Target, the copper chaperone PCu(A)C from an unclassified Candidatus Rokubacteria bacterium: MTSAILRHKWMLVALAVFAAGSLPWPQLAWAPTAVEYIFDPVGLATGQTARVAVHNSTGEDALVVIAIKDAITGAILLKTEATIVGPGKGTTVDLPAVQLPAVQLPAVQRTEIIAILNVSSFSGAAINFRKLPFAISLQVVDDETGKTTAVGHCCGASIEPGPH

Starting binder, a nanobody (VHH): QVQLVESGGGLVQAGGTLKLSCAASGSTFDIVLMAWYRQAPGKQRELVASIFGNGTTYYADSVKGRFTISKDNAENTLYLRMNSLKPEDTAVYYCKAYKLRGVWFYEYWGQGTQVTVSS

Predicted complex (target, then binder):
Amino acid sequence: MTSAILRHKWMLVALAVFAAGSLPWPQLAWAPTAVEYIFDPVGLATGQTARVAVHNSTGEDALVVIAIKDAITGAILLKTEATIVGPGKGTTVDLPAVQLPAVQLPAVQRTEIIAILNVSSFSGAAINFRKLPFAISLQVVDDETGKTTAVGHCCGASIEPGPH
Amino acid sequence: QVQLVESGGGLVQAGGTLKLSCAASGSTFDIVLMAWYRQAPGKQRELVASIFGNGTTYYADSVKGRFTISKDNAENTLYLRMNSLKPEDTAVYYCKAYKLRGVWFYEYWGQGTQVTVSS
């Protein structure tokens, strides 16, 4: 906590907030470090593809990483590079089941997907995560027909409080 | 952890040139992008320029063609060369690094360096 205050000179009263009275900082003094969206698990089987879709409903560019994890083992099955998603824009990420060594079983294999969005505001403007500025979905798509066969709904978001 | 130290700010006349530096130290191996931000008195902090690990760059419209971001990977030093400076460029300039640990973004900021452009 103390070192974070020293690194933010624009938080000019962060040093003196307790001494100088009011917080002169914009909402950024309370800015989230990251937001994690967690989807309901869905089964991914042979002949299917998991698709994550993200839509940025903020007025600002956002820095995004998308990951798909195995819900049973916790292993990361796919992780994107950090990328910019512009305002009003979106992106999709596909994970075909054929690329997974463990998906050769006929049983429904759950896939837990975590989308992590660290938005301290890439443009410099604060983003209010309490207004749910992103729409995201997880779909299971049949490779043969192209039809969506299942949808995993987003169930929760968490804010990491500024790691070291 | 990452420590960022900016240097190269100062007073310069309009039309002049400055080169800002940001030396990064500590655990720098997982930095995925670095950027320059600035904050003028009474204004919100704004992105000036950024550079990703793959060399891709981004510039705010207000500085395109005048500013150049670059990085020396051997020295872990980020640069901002500022040409054709205007009084509107007067601000505290901050260096920022983003680390990616697993799926989580982590931000590190320098303490800033003042740039003052006189008319």

The site lies on the target's strands and neighbouring loops. It offers hydrophobic side chains (L63, V65, F122), polar ones (N118, S120), acids (E36, E160) and lysines (K69, K79). Both chains are numbered sequentially, without an antibody numbering scheme. All structures and binding effects here are computed, and none has been measured. Each candidate is made from, and compared with, the baseline, meaning the best design so far.

Binder S50 in CDR2 rests against target F122, and binder E107 in CDR3 hydrogen-bonds to target S120. What do S50D and E107Q do together?

Result: Predicted affinity is far lower, and the model finds no reliable pose. A charge beside the F122 ring may be costly, but either substitution could be responsible.

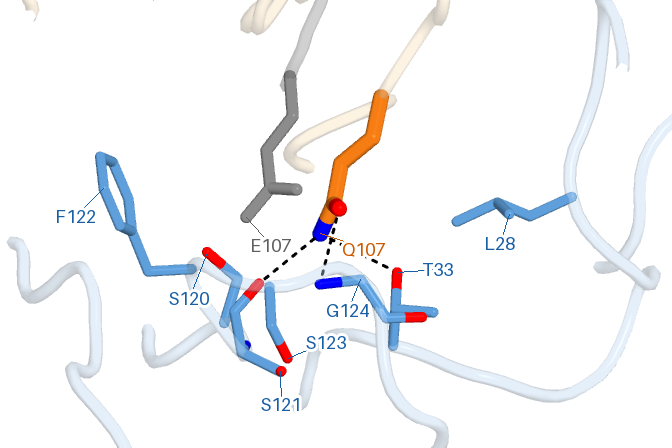
E107Q near target T33, S120 and F122, with the old side chain gray, the new one orange and target residues blue. Here and below, any dashes link polar atoms that lie close in one sampled model; the description keeps to bonds found in a majority of the models.

Binder Y58 in CDR2 only grazes target D61, while F105 in CDR3 lies against target L63, V64, V65, A82 and N118. How does a candidate with Y58I and F105I fare?

Result: The modelled interface improves, and this becomes the baseline. I58 reaches target F122. I105 gives up A82 but adds V119, S120 and a backbone hydrogen bond to N118. Isoleucine favors extended backbones and may seat the loop better along this strand, though the substitutions share the credit.

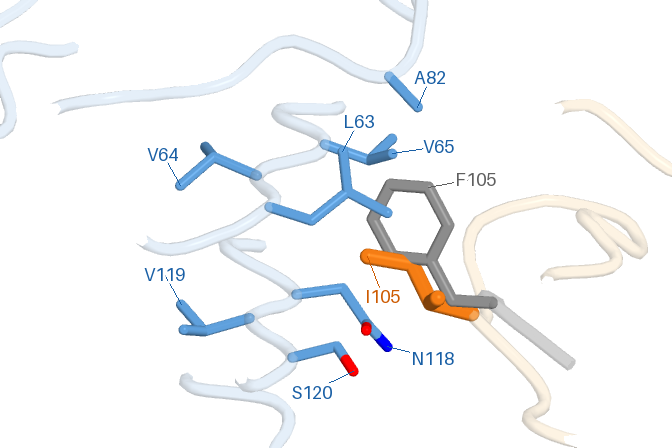
F105I among target L63, V65, N118 and S120.

Binder T57 in CDR2 has no lasting target contact, and W104 in CDR3 leans on target E36, I159 and E160. What follows from T57I with W104R?

Result: The candidate is predicted to bind better, and both substitutions are carried forward. R104 forms salt bridges with E36 and E160 and a hydrogen bond to target S158. I57 still makes no regular contact, so the likelier cause is the positive charge meeting an acidic patch.

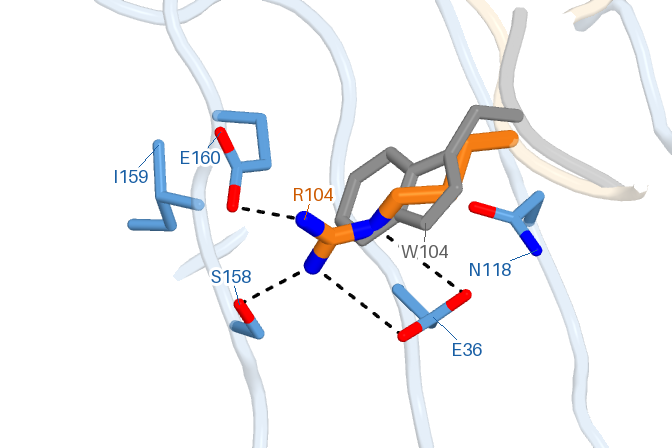
W104R beside target E36, S158 and E160.

Binder I58 was brought against target F122, and E107 touches target T33 while hydrogen-bonding to S120. What happens with I58L and E107R?

Result: There is a large predicted loss, with no trustworthy pose. The charge reversal or the altered branching could be at fault, and there are no dependable contacts to decide between them.

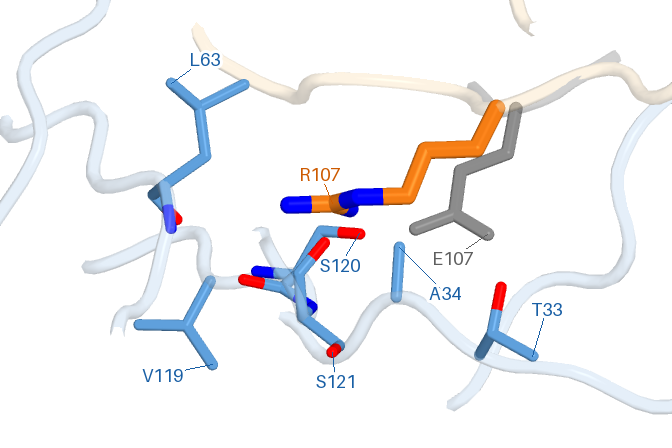
E107R, overlaid on the baseline pose, near target T33, S120 and S121.

Binder G53 in CDR2 makes no steady contact, and Y106 in CDR3 now just brushes target E160 and P161. How do G53D and Y106D change matters?

Result: Predicted affinity is higher, making this the new baseline. Neither aspartate engages the target steadily, although binder L33 regains contact with target F122. The contacts do not explain the gain well, and the effect may be indirect.

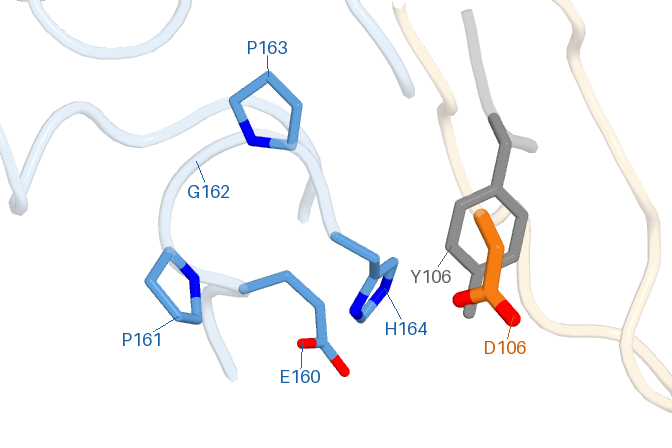
Y106D near target E160, P161 and P163.

Binder L33 in CDR1 touches target L63 and F122. V103 in CDR3 nestles among target A67, K69, I76, K79 and I116, with a backbone hydrogen bond to N118. What is the effect of L33M and V103F?

Result: The modelled interface deteriorates sharply, and no convincing pose emerges. A phenyl ring may crowd the space that valine fills, though methionine could also disturb the packing.

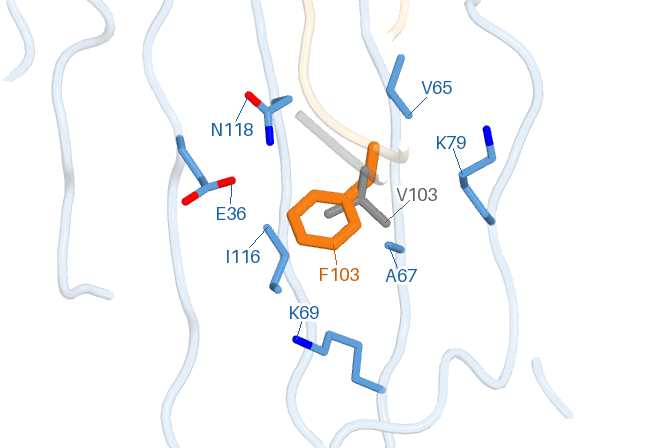
V103F among target A67, K69, K79 and I116.

Binder Y98 in CDR3 contacts target L63 and F122 and hydrogen-bonds to the backbone of S121, whereas Y108 has no stable contact. What comes of Y98T with Y108K?

Result: Predicted binding is about the same, so the baseline stays. The pose shifts, T98 only skims L63, and K108 finds no steady partner. The tyrosine's contacts seem dispensable in this pairing.

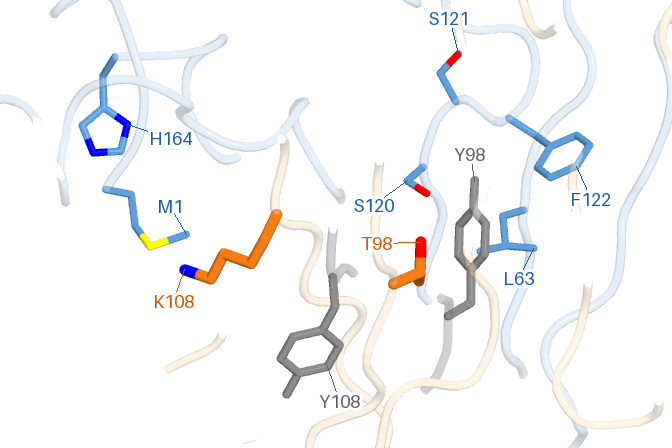
Y98T and Y108K, with target L63, S121, F122 and H164.

Binder V103 occupies the pocket around target A67 and I116, and I105 lies against target L63, V65 and N118 to S120. How does the pair V103N and I105W perform?

Result: It is predicted to bind much worse. N103 keeps the backbone bond to N118, but its packing shrinks to A67. W105 retains the isoleucine's neighbours and adds target A82, while binder Y98 loses F122 and R104 loses S158. A polar amide probably suits the pocket poorly, and the bulky indole may displace nearby residues.

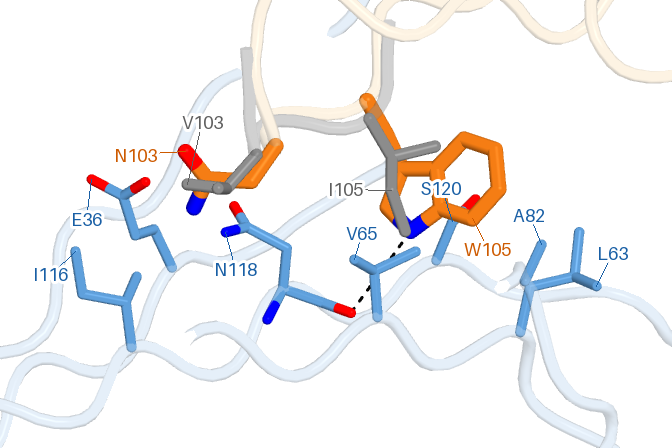
I105W and V103N, with target L63, V65, I116 and N118.

Binder Y98 spans target L63 and F122, and I105 bridges target L63 and V65 to the N118 strand. What if Y98T is combined with I105V?

Result: A predicted loss follows, with a shifted pose. T98 again hardly reaches L63, and V105 touches only target A34 and V65. Since Y98T was tolerated alongside Y108K, suspicion falls on valine being too short to bridge the strands.

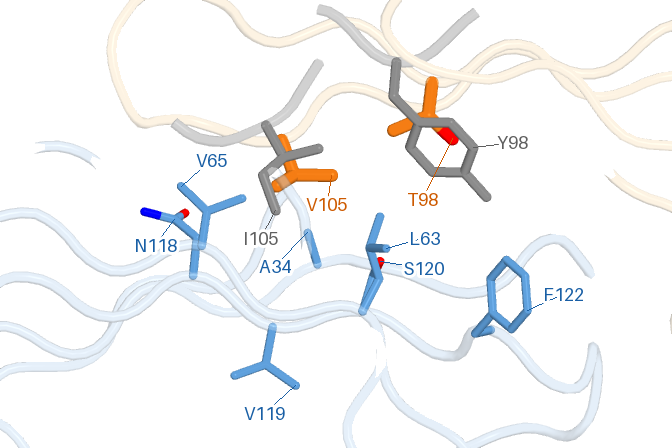
I105V and Y98T, with target L63, V65, N118 and F122.

Binder V103 sits between target A67, I116 and their neighbours, while R104 pairs with target E36 and E160. What do V103Y and R104W bring?

Result: Predicted affinity falls steeply, and the pose moves. Y103 keeps the valine's contacts and adds a hydrogen bond to target K69, but W104 touches only E36. Losing the salt bridges probably hurts, and fitting in the tyrosine may also strain the loop.

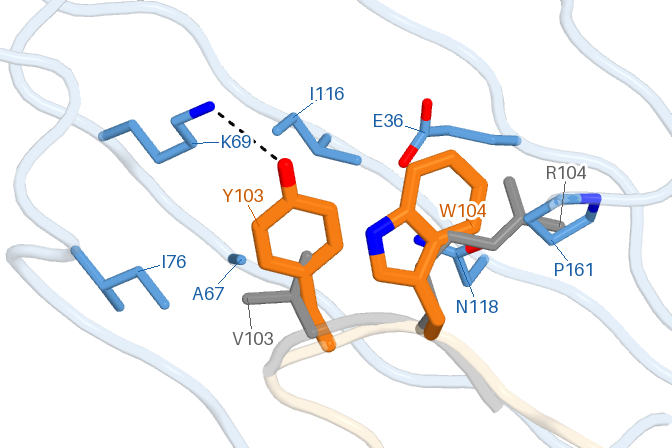
V103Y and R104W, with target E36, A67, K69 and I116.

Binder S50 adjoins target F122, and R104 is held by target E36, S158 and E160. How does the interface respond to S50R and R104Y?

Result: The candidate is predicted to bind far worse and cannot be placed with confidence. Tyrosine cannot form salt bridges with the acids, and arginine may be too large and charged for the space beside F122. Their effects cannot be separated.

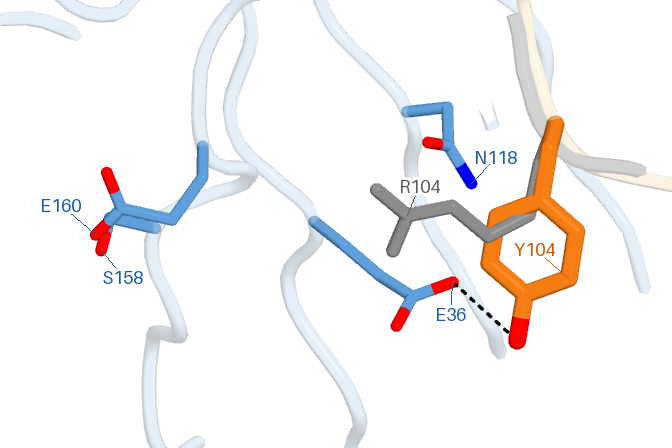
R104Y beside target E36, S158 and E160.

Binder V103 reaches target A67, K69, I76, K79 and I116, and R104 meets the acidic patch. Where do V103I and R104L leave the design?

Result: The modelled interface deteriorates. I103 keeps its backbone bond to target N118 but loses K69 and I76, and L104 merely touches E36. Removing the positive charge is a plausible cause, although the larger residue at 103 may contribute.

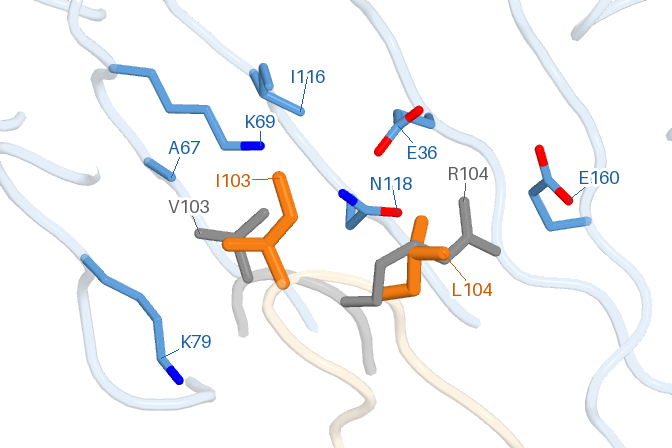
V103I and R104L, with target E36, A67, I116 and E160.

Binder G102 in CDR3 makes a backbone hydrogen bond to target K79, and D106 has no steady partner. What results from G102E and D106Y?

Result: Predicted affinity is essentially unchanged, and the baseline stands. E102 keeps the backbone bond and adds a salt bridge with target K69, while Y106 rests on E160. The pose shifts, however, separating binder L33 from F122 and I105 from L63, so gains and losses may cancel.

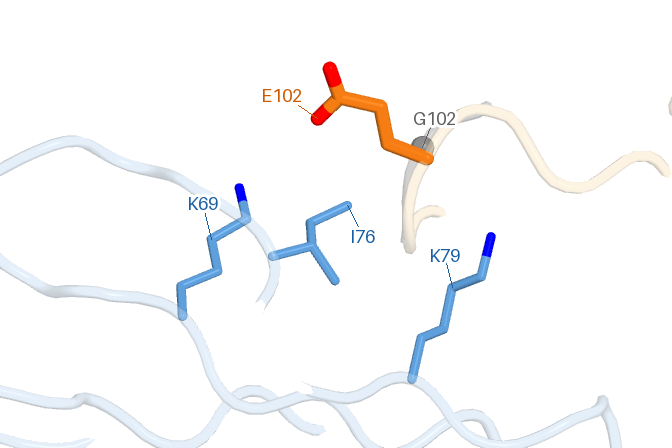
G102E near target K69, I76 and K79.

Binder R104 engages target E36, S158 and E160, and I105 contacts target L63, V65 and N118 to S120. How do R104K and I105L compare?

Result: The prediction stays about level, and neither substitution is kept. K104 forms a salt bridge only with E36, and L105 touches only L63 and V65. Binder L33, V103 and E107 also lose contacts. Keeping a positive charge and a similarly sized aliphatic side chain may be enough, despite the sparser interface.

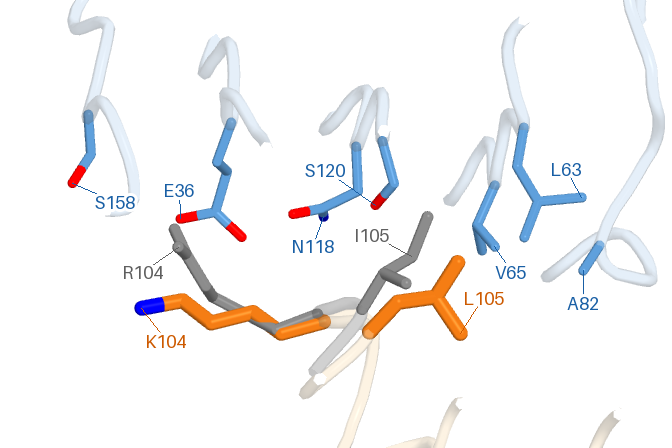
I105L and R104K, with target E36, L63, V65 and S158.

Binder E107 touches target T33 and hydrogen-bonds to S120, while Y108 makes no lasting contact. What is the outcome of E107F and Y108H?

Result: There is no clear predicted change, so the baseline remains. F107 trades the hydrogen bond for packing against target T33, G162 and P163. H108 stays unengaged, and binder framework residue Q44 meets target A125. Position 107 apparently need not be acidic.

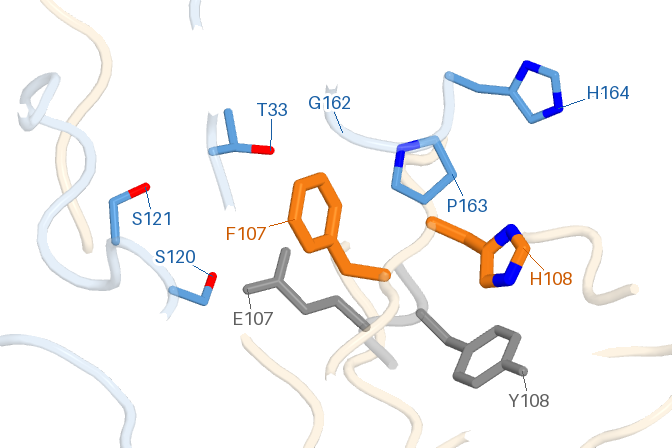
E107F and Y108H, with target T33, S120, G162 and P163.

The best design carries G53D, T57I, Y58I, W104R, F105I and Y106D. It is predicted to bind far better than the starting nanobody, with a confidently modelled interface.

Its sequence: QVQLVESGGGLVQAGGTLKLSCAASGSTFDIVLMAWYRQAPGKQRELVASIFDNGTIIYADSVKGRFTISKDNAENTLYLRMNSLKPEDTAVYYCKAYKLRGVRIDEYWGQGTQVTVSS

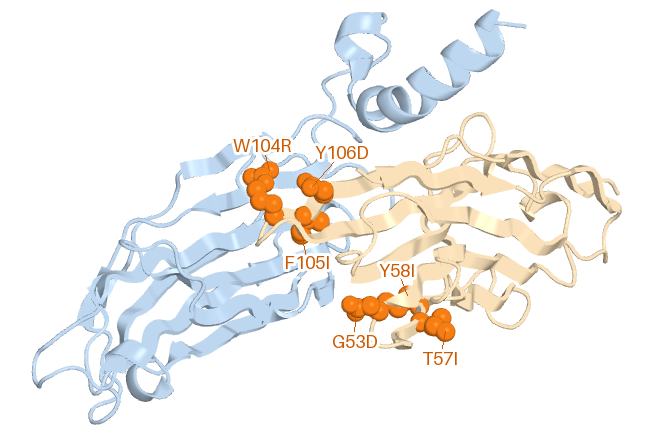
The final complex, with the target pale blue, the binder pale orange and side chains that differ from the start as orange spheres.

The predictions favor a binder whose CDR3 positions 103 to 105 carry the interface. They favor a small hydrophobic valine at 103, beside target A67 and I116, with backbone bonds from 102 and 103 to K79 and N118. Position 104 suits a positive charge facing E36 and E160, with arginine making fuller contact than lysine. Position 105 suits isoleucine, or perhaps leucine, against L63 and V65. Binder L33, Y37, L47, S50, F52 and Y98 cover the hydrophobic surface around target L63 and F122, although Y98 appears replaceable.

The predictions disfavor uncharged residues at 104, larger or polar ones at 103, tryptophan or valine at 105, and charges at 50. Glutamine and arginine at 107 appear only in large predicted losses, while phenylalanine is tolerated. Because substitutions always come in pairs here, each single-position preference is an inference.